How does a small helical protein grip a surface that mixes negative charge with greasy patches? This site on alkaline shock protein 23 from Bacillales consists mostly of strands and loops, where carboxylates and backbone groups lie beside valine and isoleucine side chains. Any polar group that a binder covers gives up water and needs a partner in return.

Target sequence: MVNNHNTNLEKQYNDQIGVNSKEQDNTPKFENSLSFDDSVIEKISGIAAREVKGILDMKGGFTSRFGNDSVTKGVSVDVGEKQAIVDLKVILEYGQSAPAIFDKVTRLVTEQVRHMTGLDVVEVNMHVSDVMSEKEYLQQKTKDTSNSELQ

Starting minibinder sequence: GNEEIAKRLAEAFKKNAGSKNFAKAMKDAAKELLGIADEKVRELLQKLINAGNSLNTILIFARLIRRQIAGSISEESKKLLEDAIEAFRKLRKQ

Predicted structure:
Amino acid sequence: MVNNHNTNLEKQYNDQIGVNSKEQDNTPKFENSLSFDDSVIEKISGIAAREVKGILDMKGGFTSRFGNDSVTKGVSVDVGEKQAIVDLKVILEYGQSAPAIFDKVTRLVTEQVRHMTGLDVVEVNMHVSDVMSEKEYLQQKTKDTSNSELQ
Amino acid sequence: GNEEIAKRLAEAFKKNAGSKNFAKAMKDAAKELLGIADEKVRELLQKLINAGNSLNTILIFARLIRRQIAGSISEESKKLLEDAIEAFRKLRKQ
Repeated sequence: MVNNHNTNLEKQYNDQIGVNSKEQDNTPKFENSLSFDDSVIEKISGIAAREVKGILDMKGGFTSRFGNDSVTKGVSVDVGEKQAIVDLKVILEYGQSAPAIFDKVTRLVTEQVRHMTGLDVVEVNMHVSDVMSEKEYLQQKTKDTSNSELQ
Repeated sequence: GNEEIAKRLAEAFKKNAGSKNFAKAMKDAAKELLGIADEKVRELLQKLINAGNSLNTILIFARLIRRQIAGSISEESKKLLEDAIEAFRKLRKQ
């Protein structure tokens, strides 16, 4: 009996507090929000990586089936609520220091992703798929173009 | 230590991939691993536990744990964990 009576009074009081809390909690939930498709982070990262001297190109094998998506070619990301991991597959110029390029790529990708998106890049993985001289790379591109222009 | 962490984390990914309870299951697994983890791994496990329901955040911290312990586990356990994480990552990207 007493417990039942006390429970009703506490419920009534809590309902009044709950109504005020609900009213504050029911303040319109039109919080501004910002979100990104993974492809946006991939594009930022690919553009940033290509800015680093010594990277000749990126190597496809992730999602690019045509050369037309070249900016995201060789880039894969995982994007969490506040964090990102960036995976890169690159072709390096012969004679360049891979560790030095890796340091520059890591710094630039992290800086640009943070600046443009606010995401914290917590890991950059750079895989060197190949090493070519600039001459070899340009010859390879010229040969591919010539094959496409067959008659 | 780290060998057991790799195996139990991989098992948790495999058992719970595709489950509606994935986040809870991974957090429960991480809590059990706190007691056998060194300080650096424990910090990452705690961040995984605190990831809420963000599956990609859980994935990110699992990848960081894998990296942290990779040099101290067998190649078999490293591959087991790598394969489990990558299989889940592929499901997420579909």

All structures and binding outcomes here are computed, not measured. Each variant is made from, and compared with, the best design so far, called the template. The starting binder has 94 residues and meets the target through helices 4 and 5.

What does E32D, in the binder's helix 2, do to binding?

Prediction: Affinity is expected to stay about the same, and the template is kept. Neither Glu32 nor the shorter Asp32 makes lasting contact with the target, and the charge is conserved.

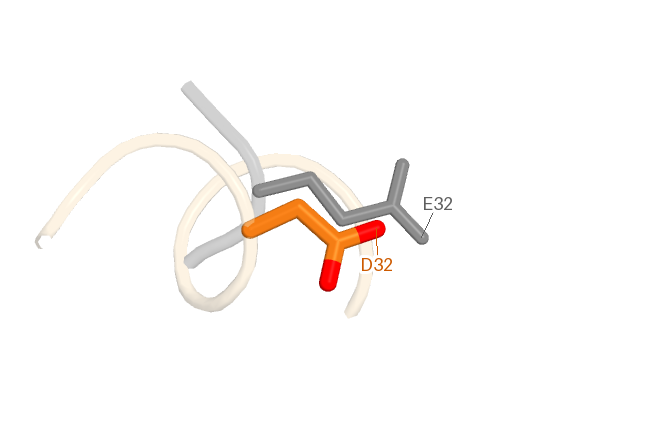
E32D, with the old side chain gray and the new one orange; target residues, blue in close-ups, are too distant to be drawn here. Only one of the repeated predictions is pictured each time, with dashes for its possible hydrogen bonds; the discussion ignores those that don't recur across predictions.

How does L59K, in helix 4, fare?

Prediction: This variant is predicted to bind worse. Binder Leu59 only grazes target Asp78. A lysine might seem a natural partner for that carboxylate, but the variant cannot be placed reliably on the target, so there are no new contacts to explain the loss.

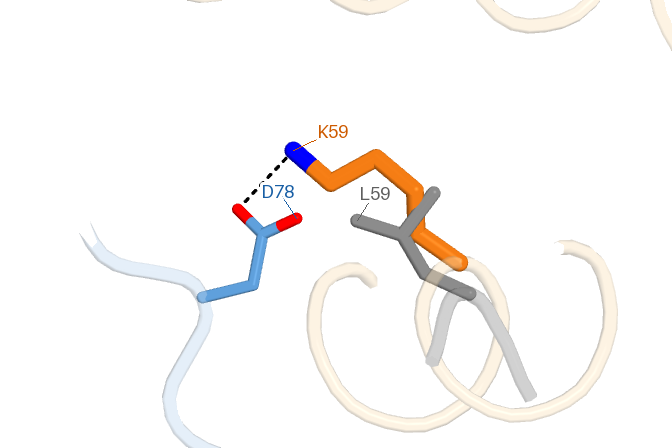
L59K beside target Asp78.

What follows from L64Y, further along helix 4?

Prediction: The substitution is expected to reduce affinity sharply. Binder Leu64 rests against target Val122, a nonpolar pairing, whereas the tyrosine variant has no dependable binding arrangement. A bulky ring with a polar tip may fit this spot poorly.

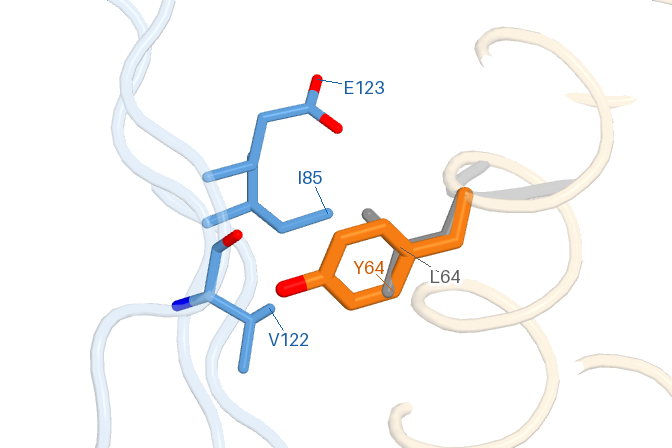
L64Y laid onto the template's pose, with target Ile85, Val122 and Glu123.

What happens when helices 4 and 5 change together, in N56Y + I60V + K93Y?

Prediction: The calculation strongly disfavors the combination. In the template, binder Asn56 hydrogen-bonds to the backbone of target Val79, and binder Ile60 lies against target Asp78, Gln83 and Ile85. Binder Lys93 hydrogen-bonds to the backbone of target Val77 and forms a salt bridge with target Asp78. The variant's placement is uncertain, and no single substitution can be blamed.

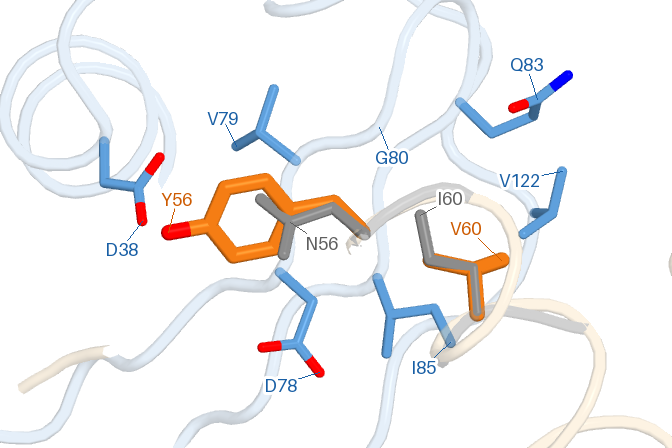
N56Y + I60V laid onto the template's pose, with target residues including Asp78, Val79, Gln83 and Ile85.

What is the effect of I60H alone?

Prediction: It is predicted to impair binding severely. Binder Ile60 sits in the middle of the site, across target Asp78, Gln83 and Ile85, and no trustworthy complex emerges with histidine there. A flat, polar ring probably cannot reproduce the fit of a branched hydrocarbon.

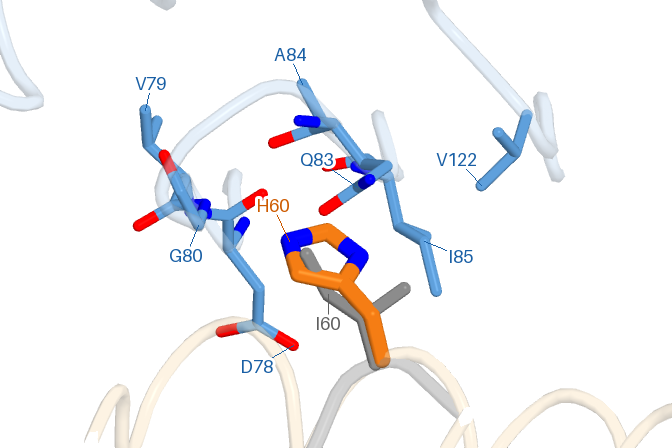
I60H laid onto the template's pose, with target residues including Asp78, Gln83 and Ile85.

How does K93W, in helix 5, compare with the template?

Prediction: Reduced affinity is expected. Tryptophan lacks the flexible, charged tip with which binder Lys93 reaches target Asp78 and the Val77 backbone. Losing that tip is a plausible cause, though where the variant would sit is unclear.

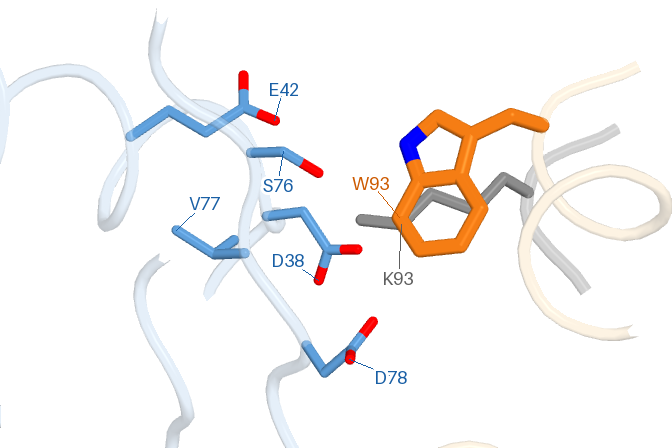
K93W with target Asp38, Glu42, Ser76, Val77 and Asp78.

Back in helix 4, what does L59N do?

Prediction: It is disfavored by the calculation. Binder Asn59 brushes target Asp78 just as leucine does, so the contacts do not explain the result. Both lysine and asparagine are polar, which suggests that leucine's nonpolar bulk helps to hold helix 4 in place.

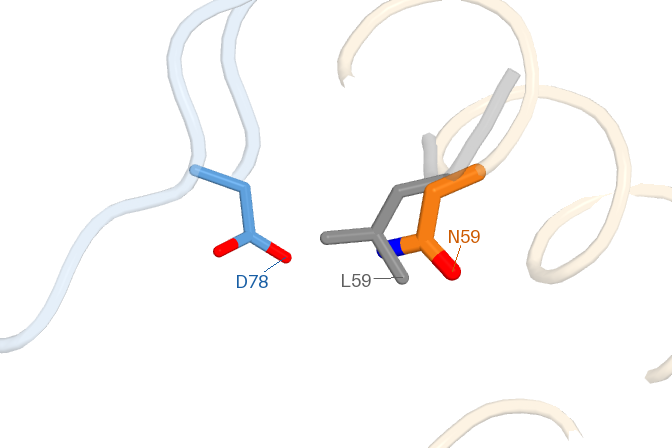
L59N beside target Asp78.

What about S54N, in the loop before helix 4?

Prediction: The variant is predicted to bind better, and it becomes the template. Binder Ser54 lightly touches target Glu81, while Asn54 skims both Gly80 and Glu81. The longer amide may complement this target loop more closely, but such faint contacts offer little explanation.

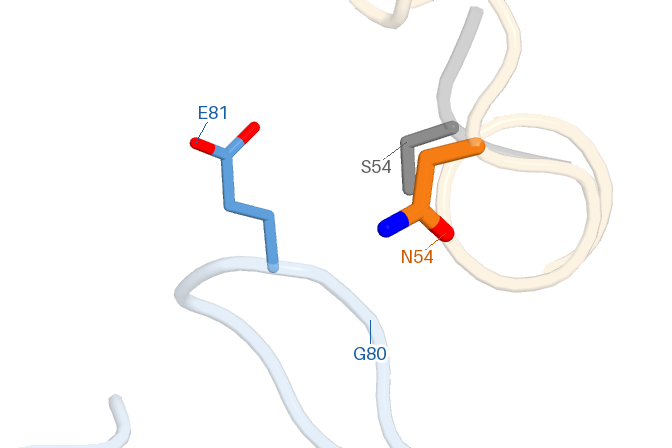
S54N with target Gly80 and Glu81.

With Asn54 carried forward, how does I60L fare?

Prediction: A large loss of affinity is expected. Binder Ile60 now nestles against target Asp78, Val79, Gln83, Ala84 and Ile85, but the leucine variant finds no convincing placement. The two side chains are isomers that branch at different carbons, so this result and I60H suggest that shape matters here as well as hydrophobicity.

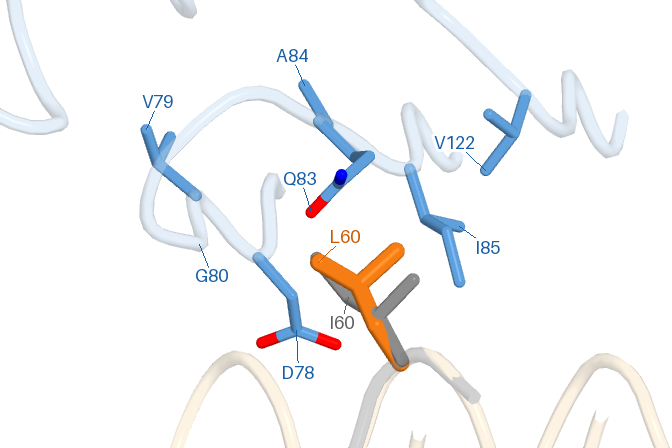
I60L with target residues including Asp78, Val79, Gln83, Ala84 and Ile85.

What does F61A do at the neighboring position?

Prediction: The variant is predicted to bind far worse. The ring of binder Phe61 leans on target Gln83, and with alanine the binding geometry becomes uncertain. A methyl group is probably too small to replace that packing, or any support the ring gives the binder's own fold.

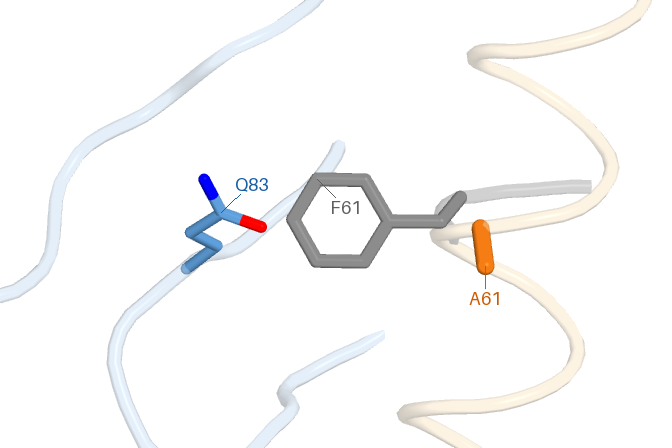
F61A beside target Gln83.

How does R89A, in helix 5, affect binding?

Prediction: It is heavily disfavored by the calculation. Binder Arg89 hydrogen-bonds to target Ser76, lies against Asp78 and forms salt bridges with Asp78 and Asp87. The alanine variant yields no well-defined complex, plausibly because it offers these polar target groups neither charge nor side-chain hydrogen bonds.

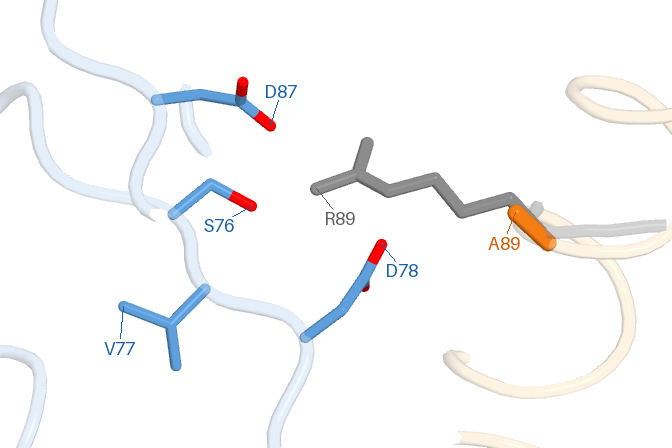
R89A laid onto the template's pose, with target Ser76, Val77, Asp78 and Asp87.

What comes of R63K, in helix 4?

Prediction: The substitution is expected to enhance affinity, and it joins Asn54 in the template. Binder Lys63 keeps arginine's salt bridge to target Asp78 and its contact with target Ile85, but gives up the bridge to target Asp87. Binder Lys93 also loses its bridge to target Asp78. These losses do not explain the gain, a reminder that more salt bridges need not mean a better design.

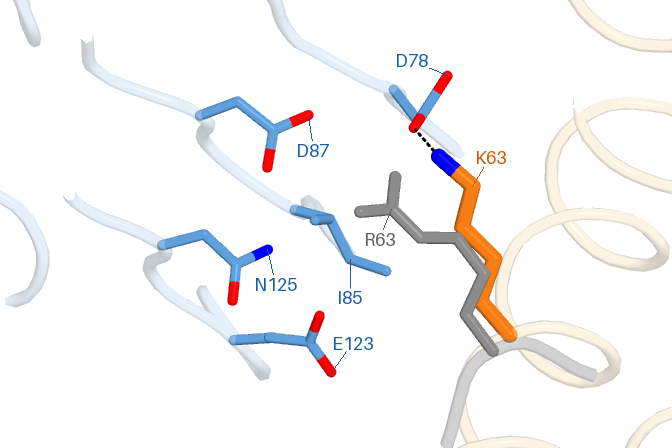
R63K with target Asp78, Ile85, Asp87, Glu123 and Asn125.

One helical turn further on, what does R67S do?

Prediction: It is predicted to impair binding greatly, so the template keeps Arg67. That arginine lies along target Glu123 and pairs with its charge, whereas the short, neutral Ser67 hardly reaches it. In this template, the lost contact appears to go uncompensated.

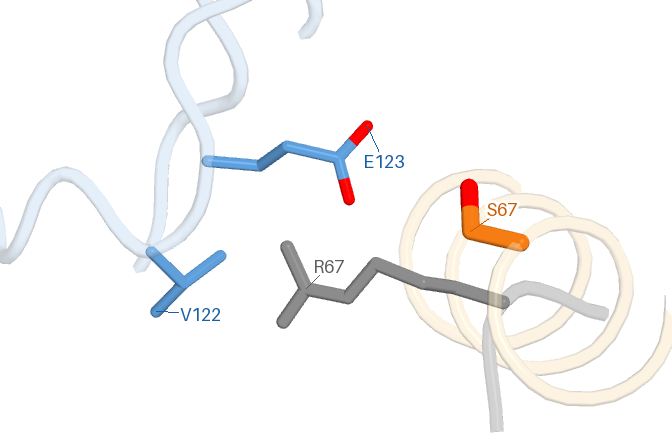
R67S with target Val122 and Glu123.

How does T57D + K63R + R67S, all in helix 4, fare?

Prediction: The combination is predicted to improve binding and becomes the template. Binder Asp57 retains threonine's hydrogen bond to the backbone of target Glu81, and adds contact with target Gly80 and a hydrogen bond to target Gln83, despite lying near the like charge of Glu81. Binder Arg63 regains the bridge to target Asp87, and binder Ser67 hydrogen-bonds to target Glu123 in place of arginine's salt bridge.

Elsewhere, binder Leu59 settles against target Asp78, binder Leu64 meets target Glu123, and binder Lys93 recovers its bridge to Asp78. The helix may seat slightly differently, but no one substitution can take the credit. R67S, strongly disfavored alone, is accommodated in this company.

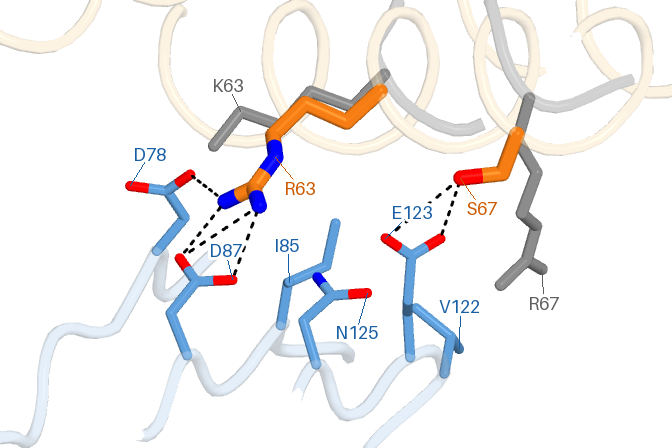
K63R + R67S with target Asp78, Ile85, Asp87, Val122, Glu123 and Asn125.

What is the effect of D57L, near the start of helix 4?

Prediction: Much weaker binding is predicted, and Asp57 stays. Binder Leu57 rests on target Glu81, but the hydrogen bonds to the Glu81 backbone and Gln83 disappear, as does the contact between binder Phe61 and target Gln83. Hydrogen bonding here seems to be worth more than relief from charge repulsion.

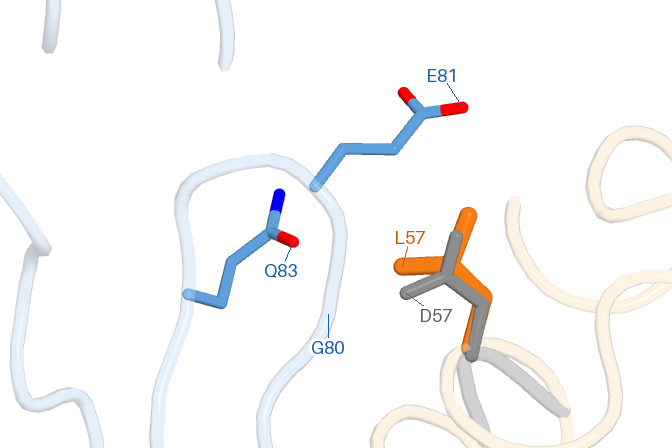
D57L, with the old binder laid onto the new pose, beside target Gly80, Glu81 and Gln83.

The best design overall carries S54N + T57D + R67S, with position 63 back to its original arginine. It is predicted to bind far better than the starting design, and its interface is modelled with confidence.

Final sequence: GNEEIAKRLAEAFKKNAGSKNFAKAMKDAAKELLGIADEKVRELLQKLINAGNNLNDILIFARLIRSQIAGSISEESKKLLEDAIEAFRKLRKQ

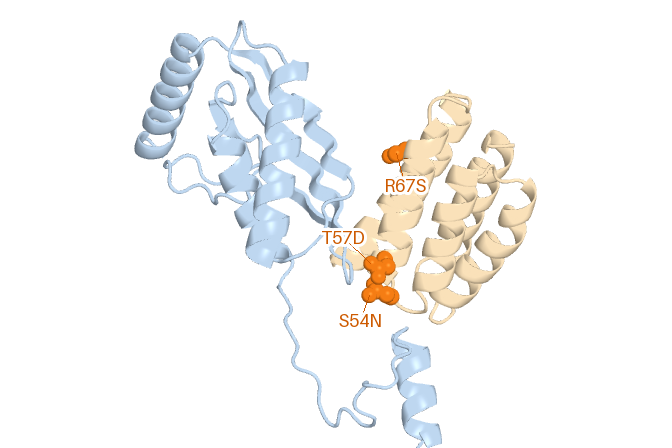
The final complex, with the target pale blue, the binder pale orange and the side chains that differ from the start as orange spheres.

For this target, the predictions favor a closely fitted nonpolar center on binder helix 4: Ile60 across target Asp78, Val79, Gln83 and Ile85, Phe61 against target Gln83, and Leu64 against target Val122, with Leu59 alongside. They favor positive side chains around target Asp78 and Asp87, supplied by binder Arg89, Lys93 and, depending on context, arginine or lysine at 63. Along target Val79 to Gln83, they favor compact polar residues, with binder Asn56 and Asp57 hydrogen-bonding to the backbone and Asn54 close by. Binder position 67 appears to need a real contact with target Glu123, made by arginine or, in the company of Asp57 and Arg63, by serine.

The calculations argue against reshaping binder Ile60, even to leucine, and against trimming Phe61 or Arg89 to alanine. They also disfavor polar residues at 59, tyrosine at 64, tryptophan at 93 and leucine at 57.